A nanobody against a bacterial YlxP-like protein, variant by variant

The surface that this nanobody covered on its target, a bacterial YlxP-like protein, consisted mainly of one side of a helix and the beta strands beside it. Such a surface offers side chains to pack against and also backbone groups that can take hydrogen bonds.

Target sequence: MVVGILTVKLGIPGARSLKEKRKVVRSVKDRVKAKFNASIAEVANHDLHQTATLGVSVVSADAPHADSQLQKILSLINETALVSHVSTELLNINER

Starting nanobody sequence: EVQLVESGGGVVQPGGSLRLSCAASGFTIKNAVLFWYRQAAGIERELIASILLDGSGAYVDSVKGRFTISRDNSENTMYLQMNSLRAEDTGLYYCAAIGWRRGYSPDANPDYWGQGTLVTVSS

Predicted starting complex, target first:
């Protein structure tokens, strides 16, 4: 079992309030959930209105598939907001 | 010995166009997220565009519709097509890169930076 983890920082330069930022973040989360079997949440910078840090996780049988899903998820996110930073991790987990 | 080298800057009139290039050596851009930043005199360096591994790009509002970021993995080069240039676009333009890498990094800064190419928009 492989768990893929994506951390992405977004710039939302058009957001002039936390309310406007939360609308953009909600849109991103909804679009990701509609197309992918993934978990997604804002994990840092909650008090900043022009920046959001999102965490994403996927589960897959193999690492190439997990990595491919994370790249597609990132592409979908970048359609909505400006990606300013990205990192990934793949965890191989056995149930013994 | 990673290098990013920008070129294509120059002097142009308002409404004109320029195409900037960012040639990479010492790594393959195929596996990187790439960025254009600009810095006007007396102002902090600002991110203006990003492009992902699959070629999808995103922009700040001030350049959206006028600038197009692109990449050519076979030439190991990123581009910025700048149309309808304005005086406000004057500045030093940097390319930057973050490798598609394993592991969490709290640092928000790109891994590699170019030296910059100057764009001057004046009549």
């Amino acid at each position: 079992m492989v768990v893929g983890i994506l951390t992405v920082k977004l710039g939302i330069p058009g957001a002039r309030s936390l309310k406007e930022k939360r609308k953009v973040v909600r849109s991103v989360k909804d679009r990701v959930k509609a197309k992918f079997n993934a978990s997604i949440a804002e994990v840092a910078n909650h008090d900043l209105h022009q920046t959001a840090t999102l965490g994403v996780s996927v589960v897959s049988a193999d690492a190439p598939h997990a990595d491919s899903q994370l790249q597609k998820i990132l592409s979908l996110i970048n359609e909505t907001a400006l990606v300013s930073h990205v990192s990934t991790e793949l965890l191989n987990i056995n149930e013994r | 010995e990673v290098q990013l080298v920008e070129s294509g800057g120059g002097v142009v009139q308002p409404g004109g166009s320029l195409r900037l290039s960012c040639a990479a050596s010492g790594f393959t851009i195929k596996n990187a997220v790439l960025f254009w930043y600009r810095q006007a005199a007396g102002i902090e360096r600002e991110l203006i565009a990003s492009i992902l591994l699959d070629g999808s790009g995103a922009y700040v509002d001030s350049v959206k519709g006028r600038f197009t970021i692109s990449r050519d993995n076979s030439e190991n080069t990123m581009y910025l097509q700048m149309n309808s240039l304005r005086a406000e676009d004057t500045g030093l333009y940097y390319c930057a890169a973050i490798g598609w890498r394993r592991g969490y990094s709290p640092d928000a800064n790109p891994d590699y930076w170019g030296q910059g190419t100057l764009v001057t928009v004046s009549s």

Numbering runs sequentially along each chain and follows no antibody scheme. Every statement about binding came from a prediction, and the structures too were computed, not measured.

On the target, the helical part of the site ran from Asp67 to Asn78 and the main strand segment from Leu82 to Leu90, with Thr7, Lys9 and Thr53 on other strands. All three of the nanobody's binding loops, CDR1, CDR2 and CDR3, met the site, as did its framework. Each variant was made from the running best, initially the starting design, and edits were carried forward only when the variant improved on it.

The first variant combined S56L and A58I in CDR2. The binder's Ser56 had only grazed target Ser75 and Asn78, while Ala58 had rested on target Leu82. Following these edits, predicted binding to the target was greatly reduced. No reliable bound arrangement emerged, so there were no new contacts to read. Two larger hydrophobic side chains may have crowded the end of the helix, although neither was tested alone.

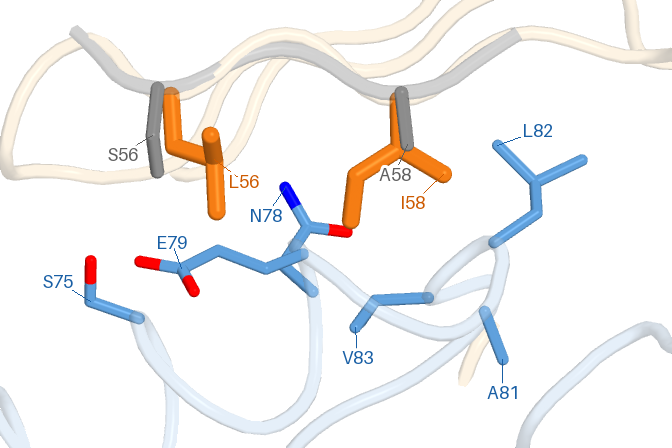
S56L and A58I are overlaid on the earlier pose near target Ser75, Asn78 and Leu82, with old side chains gray, new ones orange and target residues blue. Each close-up shows one of several predicted models, with close polar atoms joined by dashes; the text follows the consensus of the predictions, so the two can differ.

In CDR3, I98Y was paired with D107S. The binder's Ile98 had lain against target His85 and Val86, and the backbone of Asp107 had hydrogen-bonded to that histidine. The pair left the binder's modelled hold on the target far looser than that of the running best. The nanobody could not be placed with confidence. Since serine retains the same backbone groups, the bulky tyrosine was a plausible culprit, though an unproven one.

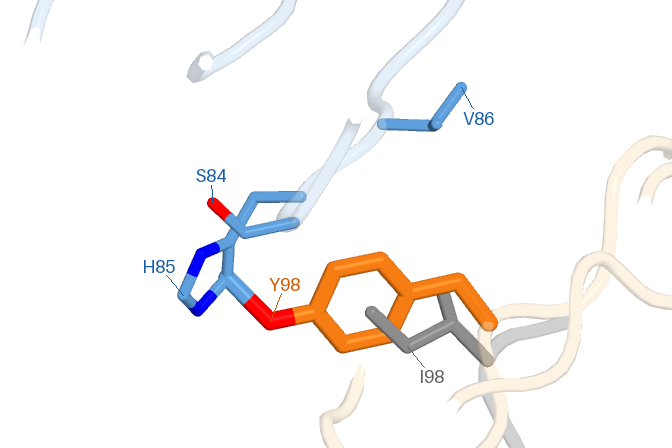
I98Y is shown beside target Ser84, His85 and Val86.

Another variant carried S50Y and R102K. Ser50 in CDR2 had formed a hydrogen bond with the backbone of target Val83, and Arg102 in CDR3 had brushed target Thr88, Glu89 and Leu90. After these edits, the predicted affinity was much lower, and no dependable complex was found. A serine close enough to bond with the target's backbone probably had little room around it for an aromatic ring, but the lysine may also have contributed.

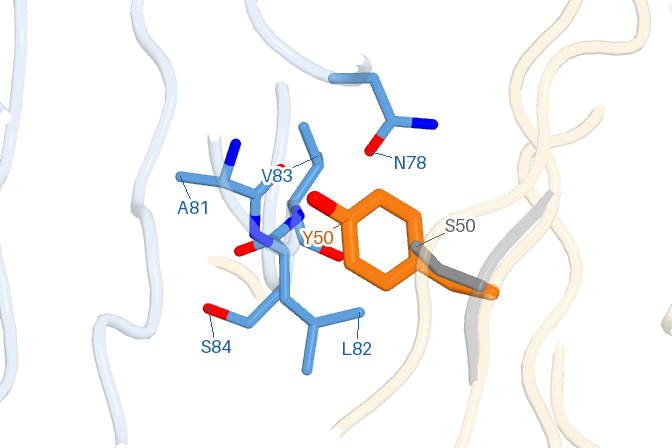
S50Y is overlaid on the earlier pose near target Leu82, Val83 and Ser84.

S50E and S56N changed two CDR2 serines, the first bonded to target Val83 and the second just reaching target Ser75 and Asn78. Our model suggested that the pair severely hindered recognition of the target, and it gave no trustworthy pose. Glutamate is longer than serine, and its charged side chain cannot donate a hydrogen bond, which may have suited this spot poorly. The asparagine's share was unknown.

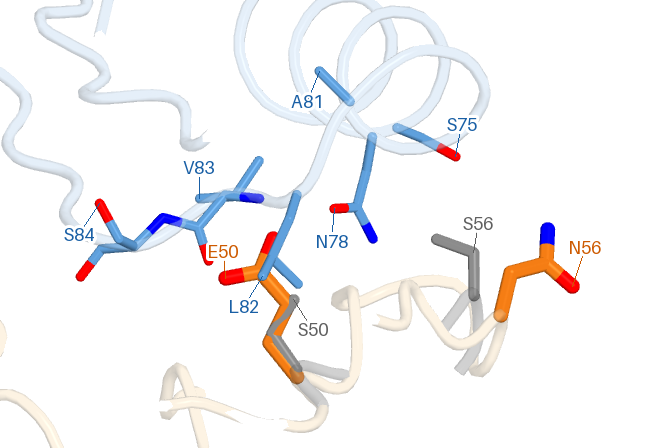
S50E and S56N are overlaid on the earlier pose near target Ser75, Asn78 and Val83.

A108L replaced a CDR3 alanine that had made only glancing contact with target Lys9 and His85. Adding it to the binder was expected to make binding little different. Leu108 lay against target His85 and bonded to it through its own backbone, yet these contacts brought no clear benefit, and the edit was dropped.

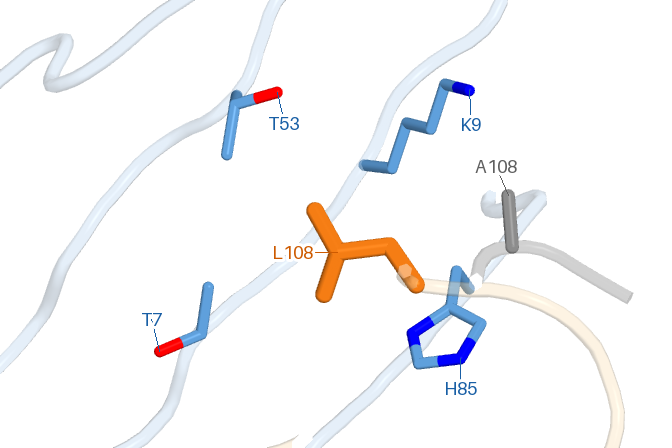
A108L is shown with target Thr7, Lys9, Thr53 and His85.

D54P replaced the CDR2 aspartate that had hydrogen-bonded to Ser75 on the target's helix. Following this edit, computed binding was sharply reduced, and the binder's placement became uncertain. Proline's side chain cannot make that bond, and its ring restricts the backbone, so either the missing bond or a distorted loop could have been responsible.

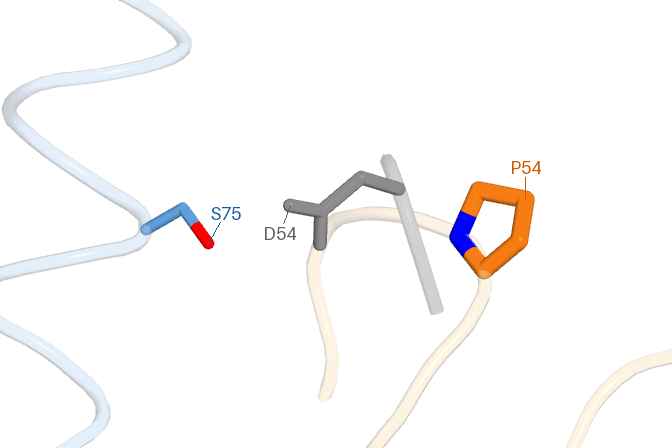
D54P is overlaid on the earlier pose beside target Ser75.

G103P altered a CDR3 glycine that had skimmed target Ser87, Thr88 and Glu89. It left the predicted hold on the target tighter, and this variant became the running best. Pro103 touched the same residues just as lightly, so the contacts did not explain the gain. Replacing flexible glycine with proline may have steadied the loop in a shape suited to the target.

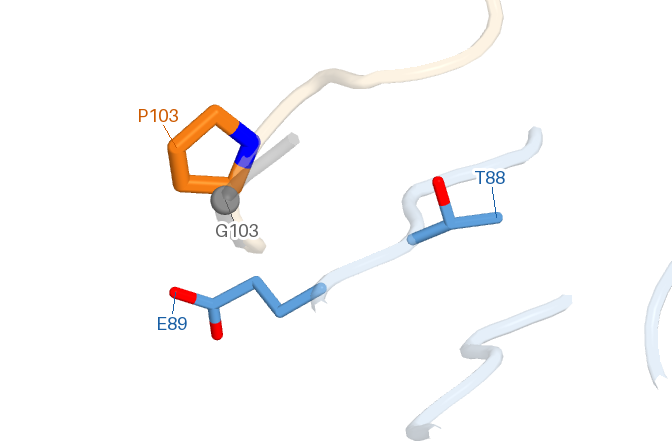
G103P is shown next to target Thr88 and Glu89.

With that proline in place, F35Y added a hydroxyl to a CDR1 ring that had leaned on target Ser84. After this edit, the computed affinity was far lower, with no convincing bound structure. The hydroxyl may have been hard to accommodate in this design, since a buried polar group needs both space and a bonding partner.

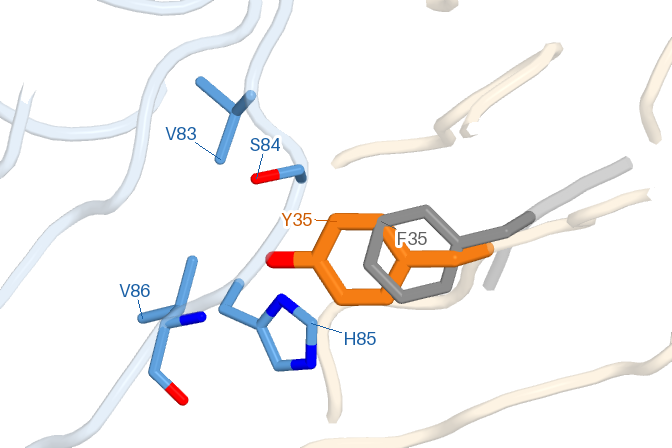
F35Y is shown with target Val83, Ser84, His85 and Val86.

F35T and I98Q came together, at binder positions that had rested on target Ser84 and His85, respectively. Our model suggested that they strongly hindered recognition, and it could not settle on a complex. Both edits exchanged a hydrophobic side chain for a polar one, which probably weakened packing along the target strand.

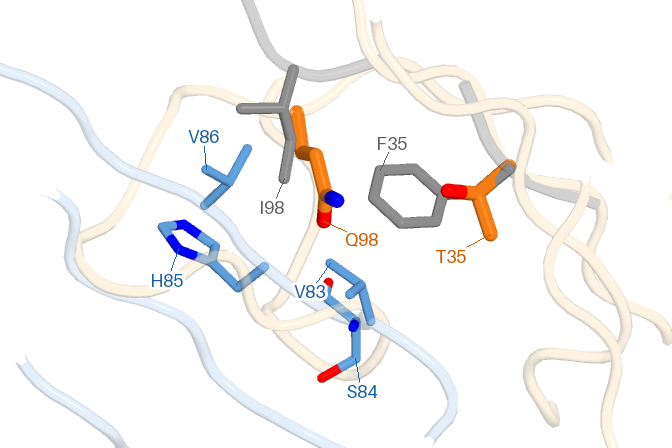
F35T and I98Q are overlaid on the earlier pose near target Ser84, His85 and Val86.

W100R was combined with A108L. Trp100 in CDR3 had contacted target Leu70, Gln71, Leu74, Val86 and Thr88, with a hydrogen bond to Asp67 and another from its backbone to Thr88. The binder's Ala108 by now sat against target His85. Adding these edits was predicted to make binding much weaker, and no reliable pose remained. A108L had been about neutral in an earlier design, so suspicion fell on W100R. Flexible, charged arginine was probably a poor substitute for a broad ring spanning helix and strand.

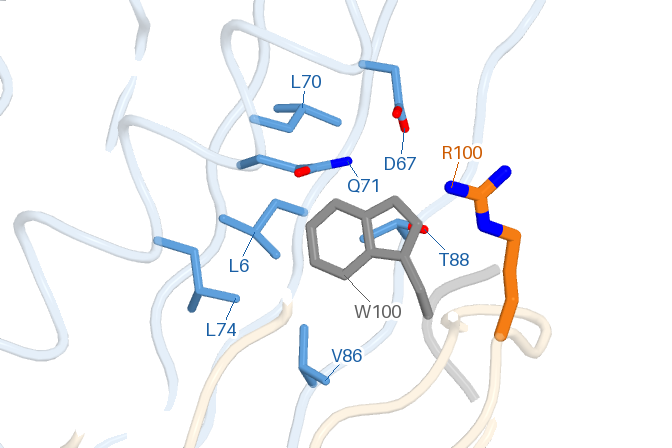
W100R is overlaid on the earlier pose among target Asp67, Leu70, Leu74 and Val86.

V33A and D54R edited CDR1 and CDR2 together. The binder's Val33 had touched target Val86, and its Asp54 had bonded to target Ser75. Following these edits, modelled binding was heavily reduced, leaving no credible structure to inspect. Alanine offered less packing surface, and arginine reversed a charge while adding length. Both variants that replaced Asp54 fared badly, which was consistent with a useful role for its hydrogen bond.

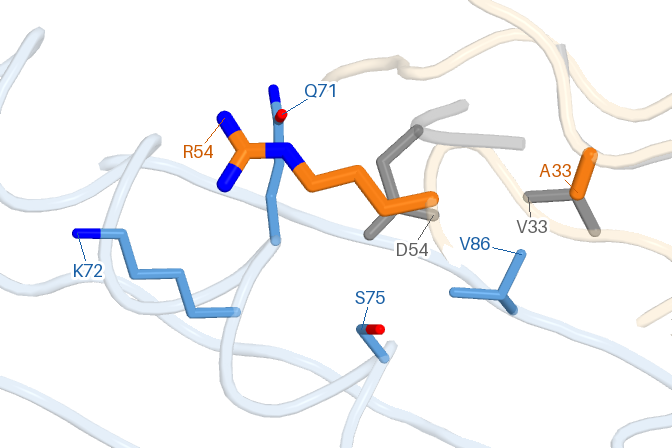
V33A and D54R are shown with target Gln71, Lys72, Ser75 and Val86.

A32Y was paired with A108W. Ala32 in CDR1 had made no lasting contact with the target, and Ala108 in CDR3 had rested on target His85. The pair left the computed hold on the target tighter, and both edits entered the running best. Trp108 spread across target Thr7, Lys9, His85 and Val86, and its backbone bonded to His85. The backbones of binder Arg102 and Tyr104 gained bonds to target Ser87, while Arg102 lost one to target His85. The large ring covering the strands was the likelier cause, since binder Tyr32 still made no steady contact, but an indirect contribution from the tyrosine could not be excluded.

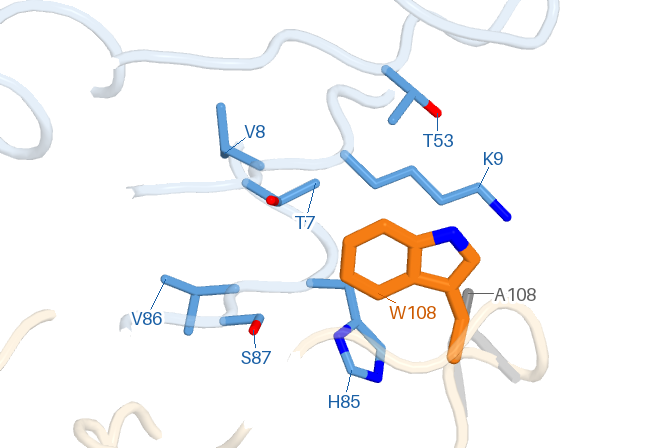
A108W is shown with target Thr7, Lys9, His85 and Val86.

The next variant carried L52Y and R102L. Leu52 in CDR2 had nestled against target Leu74, Ser75 and Asn78. The backbone of binder Arg102 had bonded to target Ser87 and to the backbone of target Thr88. After these edits, the expected affinity was much lower, and the bound arrangement was unresolved. Leucine could in principle preserve those backbone bonds, so crowding of the helix by tyrosine seemed a likely part of the loss.

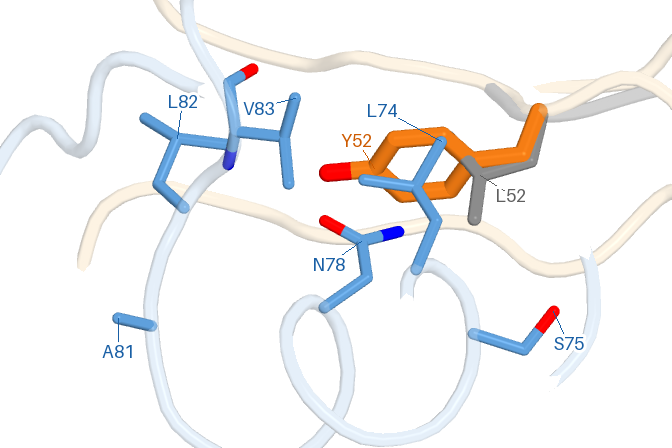
L52Y is overlaid on the earlier pose near target Leu74, Ser75 and Asn78.

F35Y then appeared alongside W108F. The binder's Phe35 had contacted target Ser84, and its Trp108 had covered target Thr7, Lys9, His85 and Val86. Our model suggested that the pair hindered recognition. This time binder Tyr35 stayed against target Ser84 and bonded to its backbone, so the hydroxyl could be accommodated in some settings. Binder Phe108 kept only the packing and backbone bond with target His85. Either its smaller footprint or the tyrosine, which had been costly alone, could have explained the decline.

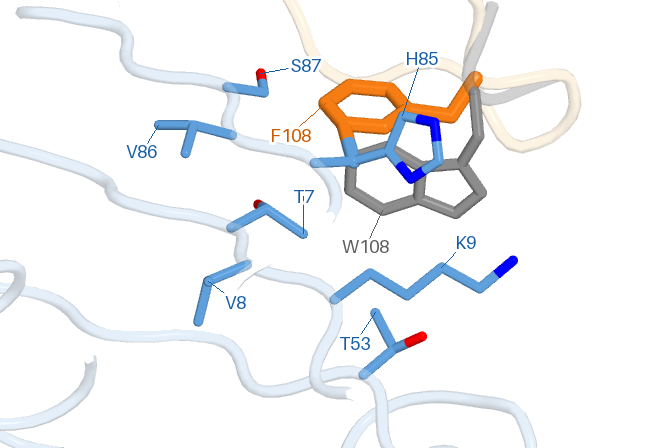
W108F is shown with target Thr7, Lys9, His85 and Val86.

S50T came with N109L. The binder's Ser50 had bonded to the backbone of target Val83, and Asn109 in CDR3 had scarcely reached target His85. Adding these edits was predicted to leave binding about the same, and neither was kept. Binder Thr50 preserved the bond and also pressed against Val83, while binder Leu109 had no steady contact and Pro103 lost its packing against target Glu89. Threonine was probably tolerated because it remained small and kept a hydroxyl.

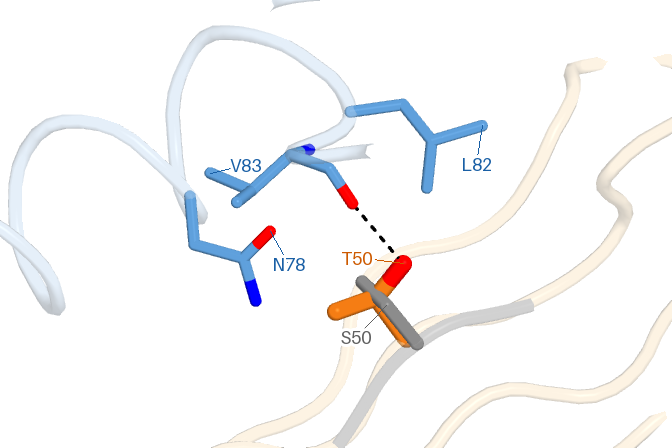
S50T is shown beside target Asn78, Leu82 and Val83.

W108Y exchanged the CDR3 tryptophan lying over target Thr7, Lys9, His85 and Val86 for another aromatic residue. Following this edit, predicted binding was essentially unaltered, and the running best kept tryptophan. Tyr108 contacted target Lys9 and His85 and hydrogen-bonded to target Thr53. That new bond may have offset both the narrower packing and the loss of the backbone bonds from binder Arg102 and Tyr104 to target Ser87.

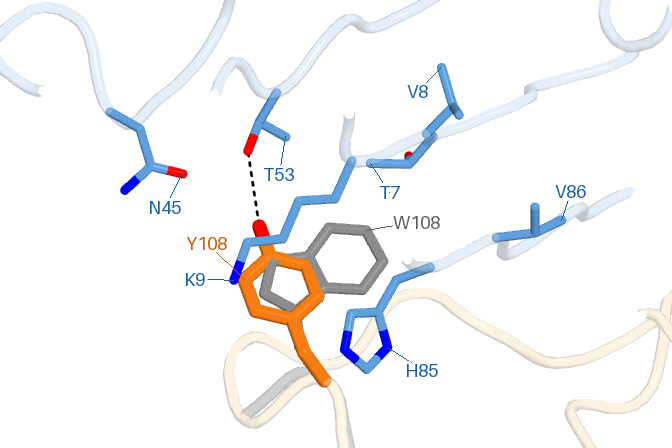
W108Y is shown with target Lys9, Thr53 and His85.

A58S was combined with N109G. The binder's Ala58 had sat against target Asn78 and Leu82, and its Asn109 had grazed target His85. These edits left the modelled hold on the target tighter, and both were carried forward. Ser58 stayed against target Leu82 and added hydrogen bonds to Asn78 and the backbone of Val83, while Gly109 remained at the margin. Elsewhere, the backbone of binder Ser56 bonded to target Asn78, binder Arg102 bonded to the backbone of target Val86, and binder Trp108 reached target Thr53. Target His85 lost its packing with binder Ile98 and its bond to the Trp108 backbone. A small hydroxyl finding polar partners was a reasonable explanation, although the glycine might also have let CDR3 settle differently.

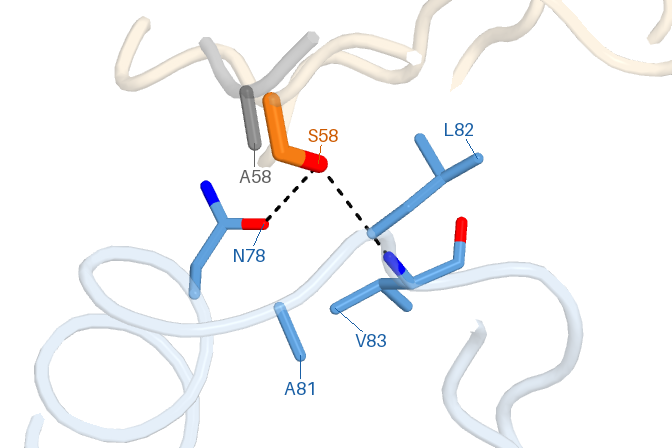
A58S is shown with target Asn78, Ala81, Leu82 and Val83.

R102L was then made alone. The binder's Arg102 had bonded through its side chain to the backbone of target Val86, and through its own backbone to target Ser87 and Thr88. After this edit, the predicted affinity was lower. Leu102 retained the bonds made by its backbone but lost the one to Val86. Binder Ile98 also lost contact with target Val86, and binder Arg101 lost a bond to target Thr88. The arginine side chain therefore seemed to help both directly and by positioning its neighbours.

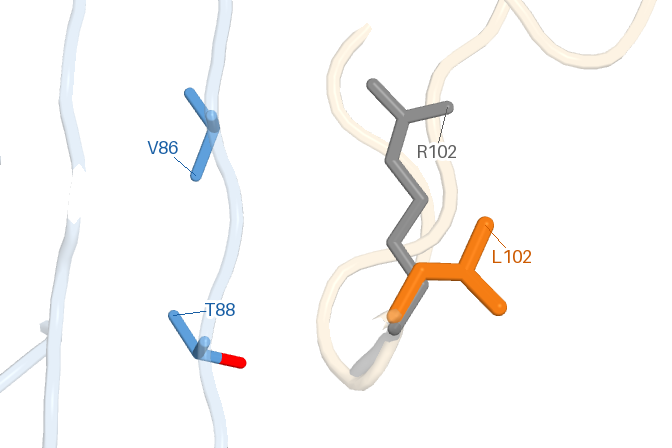
R102L is shown beside target Val86 and Thr88.

F35I and S50R replaced the binder's ring on target Ser84 and its hydroxyl bonded to target Val83. Our model suggested that they greatly hindered recognition, and it offered no dependable pose. Arginine was probably too long for binder position 50, as tyrosine and glutamate may have been, though losing the ring could also have mattered.

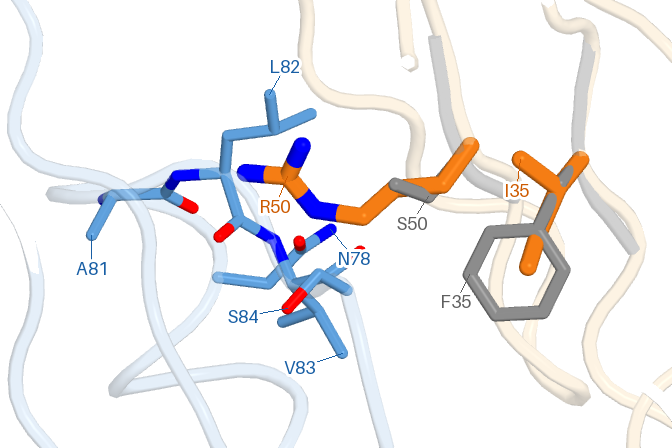
F35I and S50R are overlaid on the earlier pose near target Leu82, Val83 and Ser84.

The best design overall was the variant that added A58S and N109G to the earlier G103P, A32Y and A108W. It was predicted to bind far better than the starting design, and its interface was modelled with confidence.

Its sequence: EVQLVESGGGVVQPGGSLRLSCAASGFTIKNYVLFWYRQAAGIERELIASILLDGSGSYVDSVKGRFTISRDNSENTMYLQMNSLRAEDTGLYYCAAIGWRRPYSPDWGPDYWGQGTLVTVSS

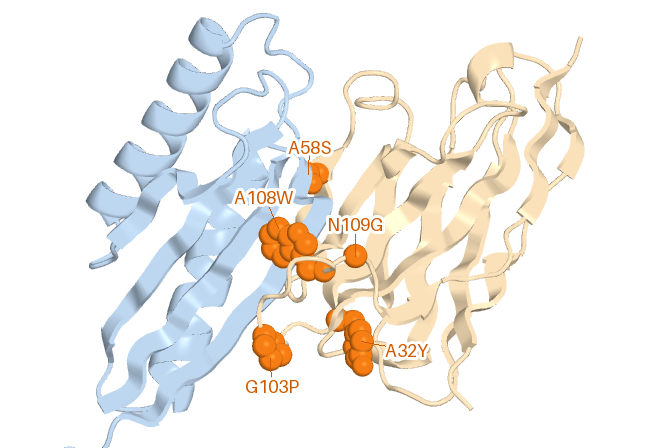
The whole final complex is shown with the target pale blue, the binder pale orange and the side chains that differ from the start as orange spheres.

Taken together, the predictions favored a CDR3 that combined broad rings with hydrogen bonds along the target strand. Binder Trp100 bridged helix and strand, and tryptophan or tyrosine served about equally at position 108, over target Lys9 and His85. Between them, arginine was preferred to leucine at 102 and proline to glycine at 103. Binder Arg101 formed a salt bridge with target Asp67, Tyr104 lay on target Thr7 and Ser87, and framework Leu47 covered target Leu82 and Ser84, although these were never varied.

In CDR2, the predictions favored short polar side chains: serine or threonine at 50 for the backbone of target Val83, serines at 56 and 58 for target Asn78, and aspartate at 54 for target Ser75. The best design also kept the binder's hydrophobic Phe35, Leu52 and Ile98. Much of this evidence came from paired edits, so the preferences at single positions remained partly inferred. Within that limit, the predictions argued against bulky side chains in CDR2, proline at 54, polar replacements at 35 or 98, and giving up the tryptophan at 100.